Student: A lysine in a loop between two strands marks this site on the glycine cleavage system H protein, where it normally carries the lipoyl group.

The target is: MNVPAALRYTKDHEWIQLLDDGATALVGITDFAQSELGDIVFVELKPAGTALKEHEIFGTVEAVKTVADLFAPVAGEILEVNAGLDSAETVNQDPYGSGWMVKMKLADPASVANLLDAAAYRELIGG

The starting minibinder is: LRLEEIMTYEELLRALRSEDREERRRVSEEVFAGVEDDDEVVVRRGGRVETMRARDFEVLVRDELDEYWRERQRRRHQ

Predicted starting complex, target first:
Amino acid sequence: MNVPAALRYTKDHEWIQLLDDGATALVGITDFAQSELGDIVFVELKPAGTALKEHEIFGTVEAVKTVADLFAPVAGEILEVNAGLDSAETVNQDPYGSGWMVKMKLADPASVANLLDAAAYRELIGG
Amino acid sequence: LRLEEIMTYEELLRALRSEDREERRRVSEEVFAGVEDDDEVVVRRGGRVETMRARDFEVLVRDELDEYWRERQRRRHQ
């Protein structure tokens, strides 16, 4: 399982990457999550302009085997939805890169530090 | 997995294409919960009983769903 050291993680298997401006972030699901879901066929995301509270649902991932809700790691506003996810298999193929889901303006960027680091997330998924 | 005892392949596809997301979630979980890639799946498809590995069955279903969702998304963008 790939767990990049530079990202932060949730117990619901979302990752967040604080960008260089210190105010915006990318959000997606982990390599572990995509492997557990199996082949993803459809991703539905709330649109740009949506305000989210921490742990608020911002979309769903539909795989052959299951349907999973996506939870906001921290509070903020969706700035951009990844149009490349019309090819939903991108999430399986490159979950930390081209498989990113939303770009958010964070309400409080410092809150990202409260999320799981890579070591804590590896422990959570057994490994 | 003896899917043939639950529903036909065609019935499964119809349910997975439902407009009702909760129906799609329920059927996916009914069929695939606890199923591992190397498990054997027995399915009735086109009137024939077929046996395959669960991973191969997932790929079969995925290919049908990919076409459906791409077409639905295309219509939404028009």

How are edits judged?

Tutor: Structures and binding effects alike are computed, not measured. Each variant is built on and compared with the best so far, the working design.

Student: Is R25T/R62V/H77F expected to keep, gain or lose binding?

Tutor: Likely to lose a great deal. Binder Arg25 and Arg62 start with salt bridges to target Asp69 and Asp39, respectively, while binder His77 only grazes the target. The variant has no reliable placement, but threonine and valine cannot replace those charges, which may explain the loss.

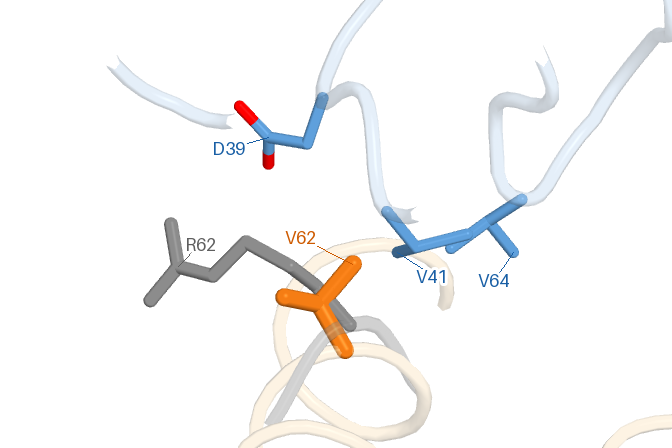
R62V beside target Asp39, Val41 and Val64, with the old side chain gray, the new one orange and target residues blue. In every panel, a dashed line is a polar contact in that particular model; only those that persist from model to model count as bonds in the text.

Student: Where does R25V/V59S/L65W land relative to the working design?

Tutor: Far below it, with no dependable pose predicted. Valine gives up binder Arg25's salt bridge and its hydrogen bond to the target's Val67 backbone. Tryptophan might crowd target Val41, where binder Leu65 rests, and binder Val59 is peripheral. Their effects cannot be separated.

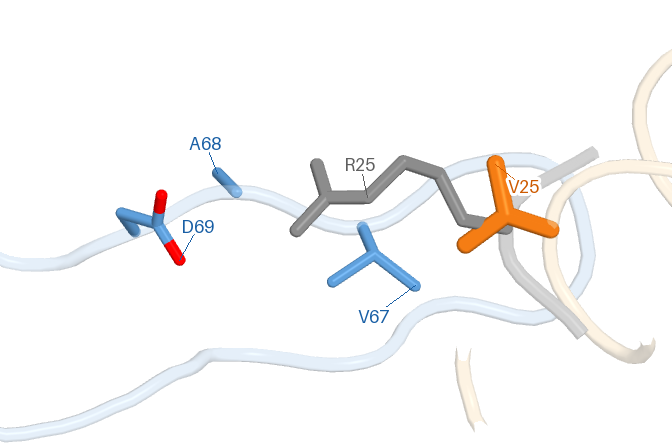
R25V near target Val67, Ala68 and Asp69.

Student: Does E58R leave binding better or worse?

Tutor: Worse, as modelled. Binder Glu58 sits near the like-charged target Asp39, but also hydrogen-bonds to its backbone and lies against target Val64 and Lys65. Arginine may repel that lysine, though the new pose is uncertain.

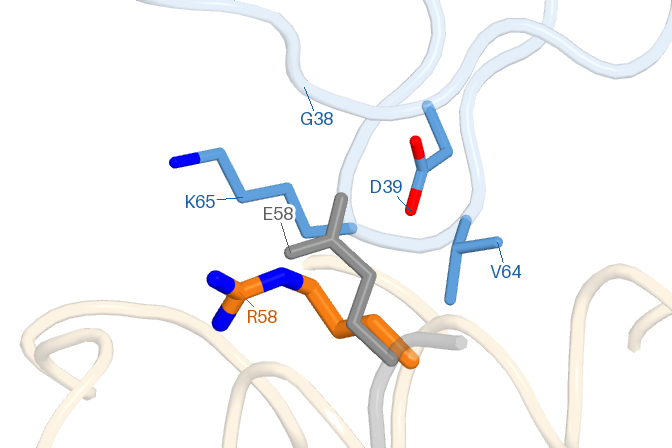
E58R near target Asp39, Val64 and Lys65.

Student: Is S28Y/E58R/W69F likely to gain or lose affinity?

Tutor: Likely to lose heavily. Besides repeating E58R, it enlarges binder Ser28, which hydrogen-bonds to the target's Val64 backbone, and shrinks binder Trp69, which covers target Val41 and Phe42. Without a trustworthy pose, the cause stays open.

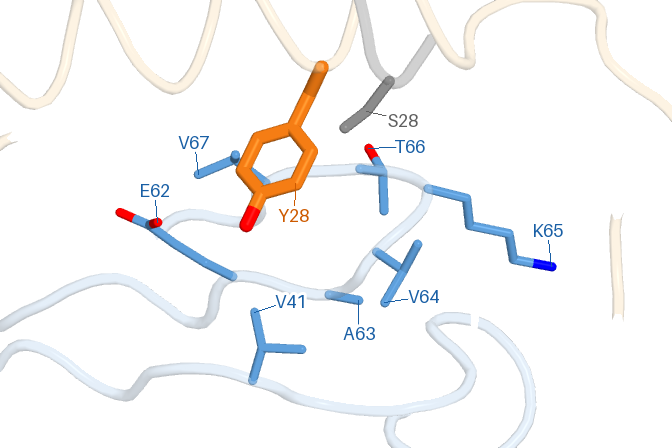
S28Y beside target Val41 and the stretch from Glu62 to Val67.

Student: Should R24K keep, gain or lose binding?

Tutor: Likely to keep it. Lysine preserves the salt bridge to target Glu62 and touches target Val67. Binder Arg72 gains salt bridges while binder Ser28, Phe32 and Leu65 lose contacts, apparently an even trade. The starting sequence remains the working design.

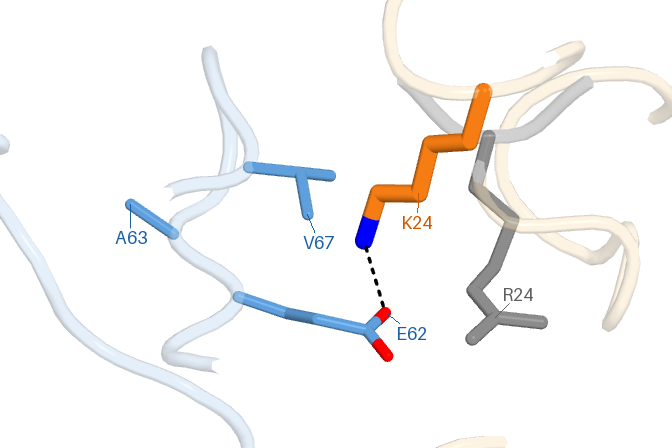
R24K near target Glu62, Ala63 and Val67.

Student: Where does R62G/L65F/W69F land?

Tutor: Far below the working design in the predictions. Glycine removes binder Arg62's salt bridge to target Asp39 and may loosen the helix, while both phenylalanines replace side chains resting on target Val41. No credible pose emerges to distinguish these effects.

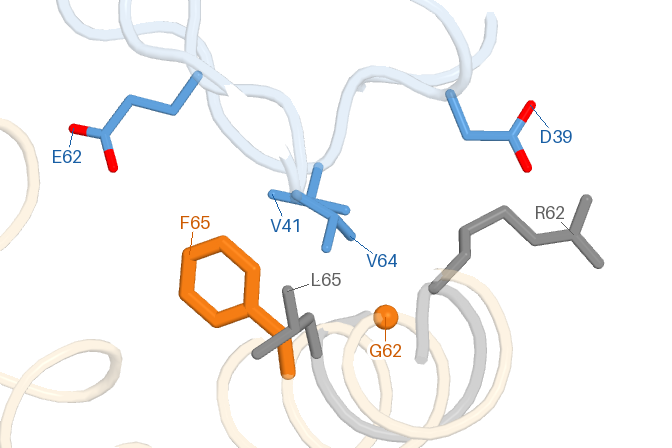
R62G and L65F near target Asp39, Val41, Glu62 and Val64.

Student: Tell me whether E29R/E58K binds better or worse.

Tutor: Much worse, by prediction, with no settled placement. Binder Glu29 skims target Lys65 and binder Glu58 lies against it, so making both positive plausibly repels that lysine.

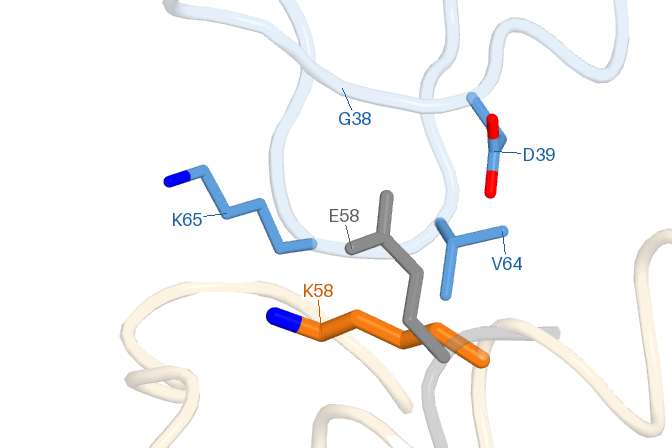
E58K near target Asp39, Val64 and Lys65.

Student: Assess whether S28K/W69F gains or loses affinity.

Tutor: Likely to gain a great deal, and it becomes the working design. Where serine bonds to the target's Val64 backbone, binder Lys28 forms a salt bridge with target Glu62, hydrogen-bonds to the Ala63 backbone and lies along Val64 through Val67. Binder Phe69 still covers target Val41 and Phe42, and adds Glu62. Lysine's reach and charge look important, but neither edit is tested alone.

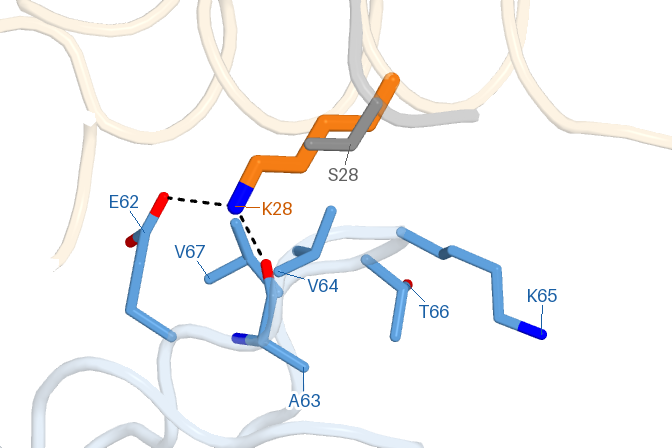
S28K beside the target stretch from Glu62 to Val67.

Student: Is F69Y expected to keep, gain or lose binding?

Tutor: Likely to gain, so it is carried forward. The ring meets the same target residues, Val41, Phe42 and Glu62. A hydroxyl may suit this partly polar edge, but no new hydrogen bond appears to explain the gain.

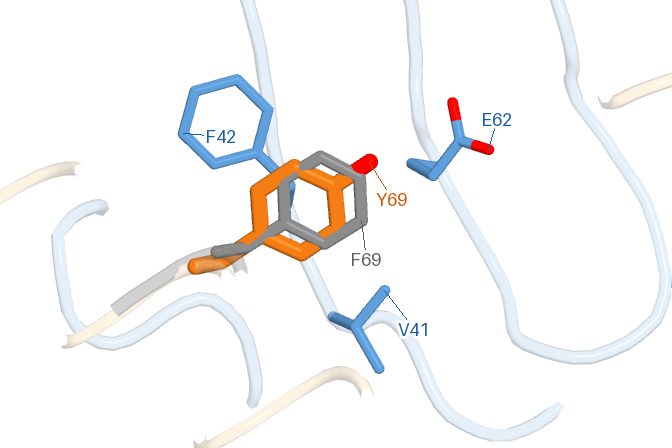
F69Y near target Val41, Phe42 and Glu62.

Student: Where does F32W/R62N/Y69V stand against the working design?

Tutor: Far below it, as computed. Binder Trp32 loses phenylalanine's contact with target Val64, binder Asn62 lacks the salt bridge to target Asp39, and binder Val69 no longer reaches target Phe42 or Glu62. Each loss could contribute.

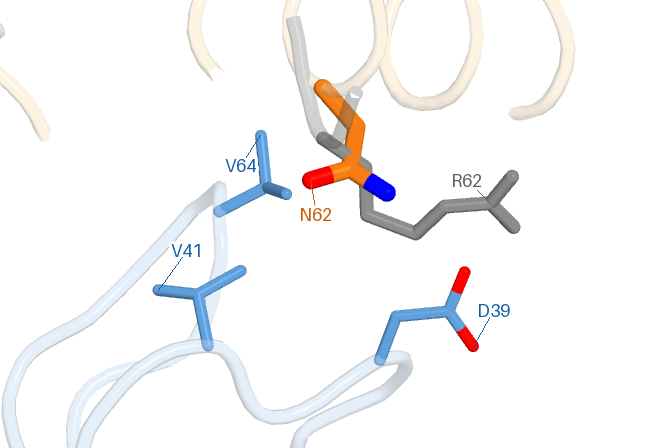
R62N near target Asp39, Val41 and Val64.

Student: Does R21H/F32T bind better or worse?

Tutor: Predicted binding is much worse. At binder position 21, a salt bridge to target Asp69 becomes a hydrogen bond. Binder Thr32 only brushes target Lys65, whereas phenylalanine covers both it and Val64. Lost charge and lost nonpolar surface may both matter.

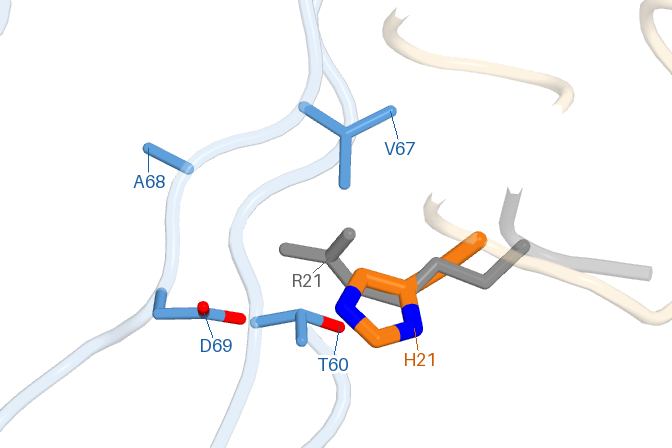
R21H near target Thr60, Val67 and Asp69.

Student: Would E58W gain or lose affinity?

Tutor: Likely to lose it. Tryptophan still touches target Val64 and Lys65 and removes the like charge near Asp39, but binder Phe32 comes away from target Val64. Bulk may disturb that packing, and glutamate may better complement the target lysine.

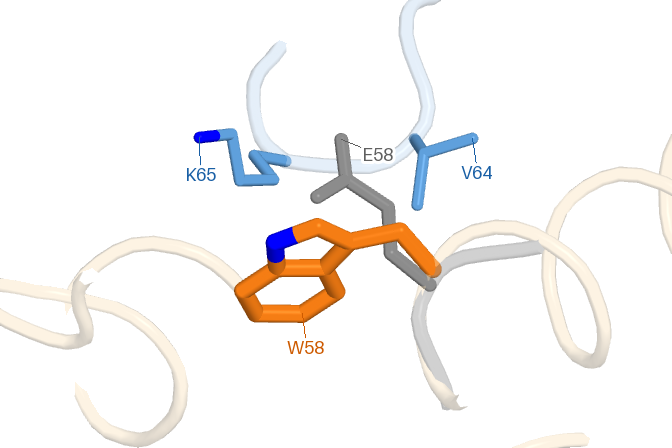
E58W beside target Val64 and Lys65.

Student: Should R25M/V61W keep, gain or lose binding?

Tutor: Likely to lose substantially. Binder Met25 retains the contact with target Val67. Binder Trp61 stays on target Val64 and adds a hydrogen bond to its backbone, yet binder Phe32 and Glu58 both lose that valine. The large ring may displace its neighbours, though the methionine could share the blame.

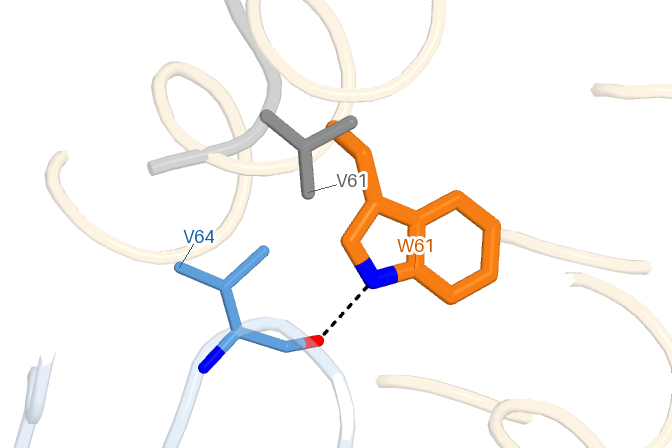
V61W beside target Val64.

Student: Where does E58F land?

Tutor: Below the working design, by prediction. Phenylalanine keeps contact with target Lys65, but neither it nor binder Phe32 now reaches target Val64. As with tryptophan, relieving repulsion seems not to repay the disturbed packing.

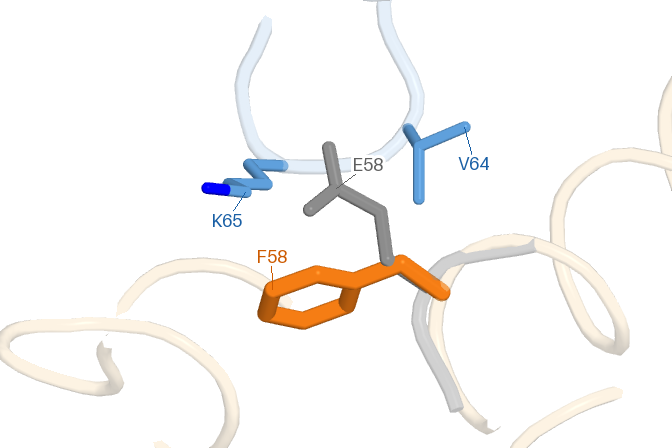
E58F beside target Val64 and Lys65.

Student: Does L13M/V59I/D66S leave binding better or worse?

Tutor: Better, as modelled, and all three edits are kept. Binder positions 13 and 59 have no lasting target contact before or after, and position 66 only grazes target Val41. Binder Arg55 regains a salt bridge to target Asp39. Removing an acid near an acidic surface may help, but the edited residues' contacts do not explain the gain.

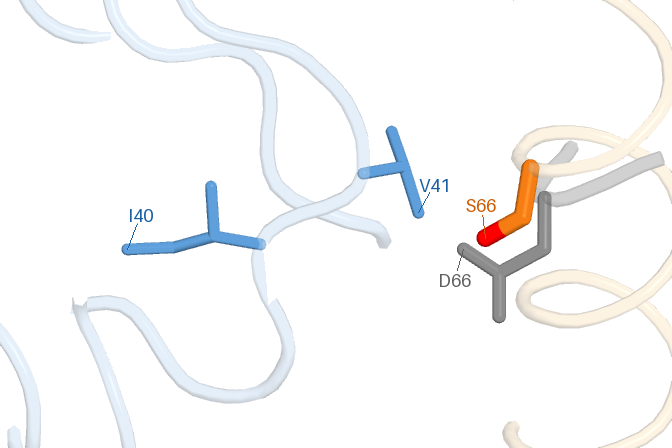
D66S near target Ile40 and Val41.

Student: Is R21I/K28Y likely to gain or lose affinity?

Tutor: Likely to lose a lot. Binder Ile21 drops the salt bridge to target Asp69. Binder Tyr28 drops the one to target Glu62, along with backbone hydrogen bonds to target Ala63 and Thr66. The binder shifts and its Phe32 leaves the loop, suggesting that these polar contacts help position it.

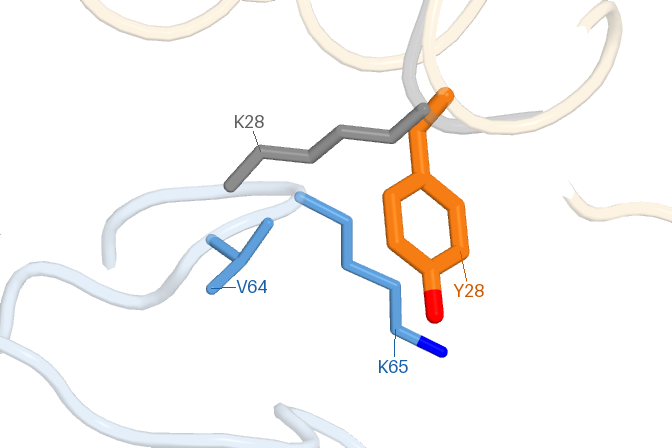
K28Y near target Val64 and Lys65, with the old binder laid onto the new pose.

Student: Which design is best overall?

Tutor: The one carrying L13M/S28K/V59I/D66S/W69Y. It is predicted to bind far better than the start, with a confidently modelled interface.

Its sequence is: LRLEEIMTYEELMRALRSEDREERRRVKEEVFAGVEDDDEVVVRRGGRVETMRARDFEILVRDELSEYYRERQRRRHQ

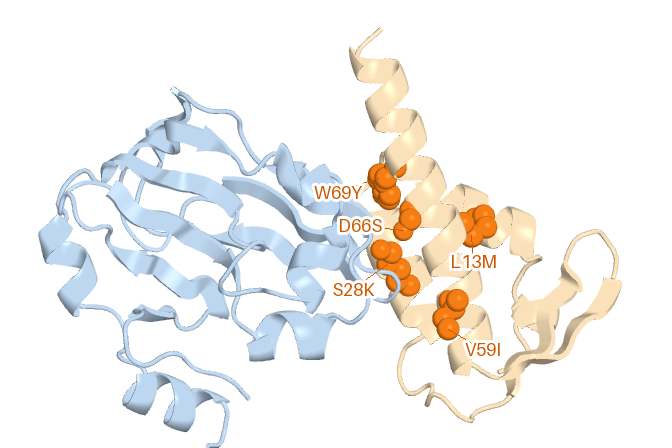
The final complex, with the target pale blue, the binder pale orange and side chains that differ from the start as orange spheres.

Student: What does this target want from a binder?

Tutor: The predictions favor positive side chains facing its acids: binder Arg21 at target Asp69, binder Arg24 and Lys28 at target Glu62, and binder Arg55 and Arg62 at target Asp39. Lysine serves about equally at position 24, and at position 28 it also reaches the target backbone.

They also favor fitted nonpolar packing: binder Phe32 and Val61 around target Val64, binder Leu65 on target Val41, and a ring at binder position 69 over target Val41 and Phe42, with tyrosine ahead of phenylalanine. Binder Glu58, which pairs with target Lys65 in the final design, fares better than arginine, tryptophan or phenylalanine.

They disfavor removing the salt bridges, crowding target Val64, and swapping the aromatics at binder positions 32 and 69 for small side chains, though much of that evidence comes from combined edits.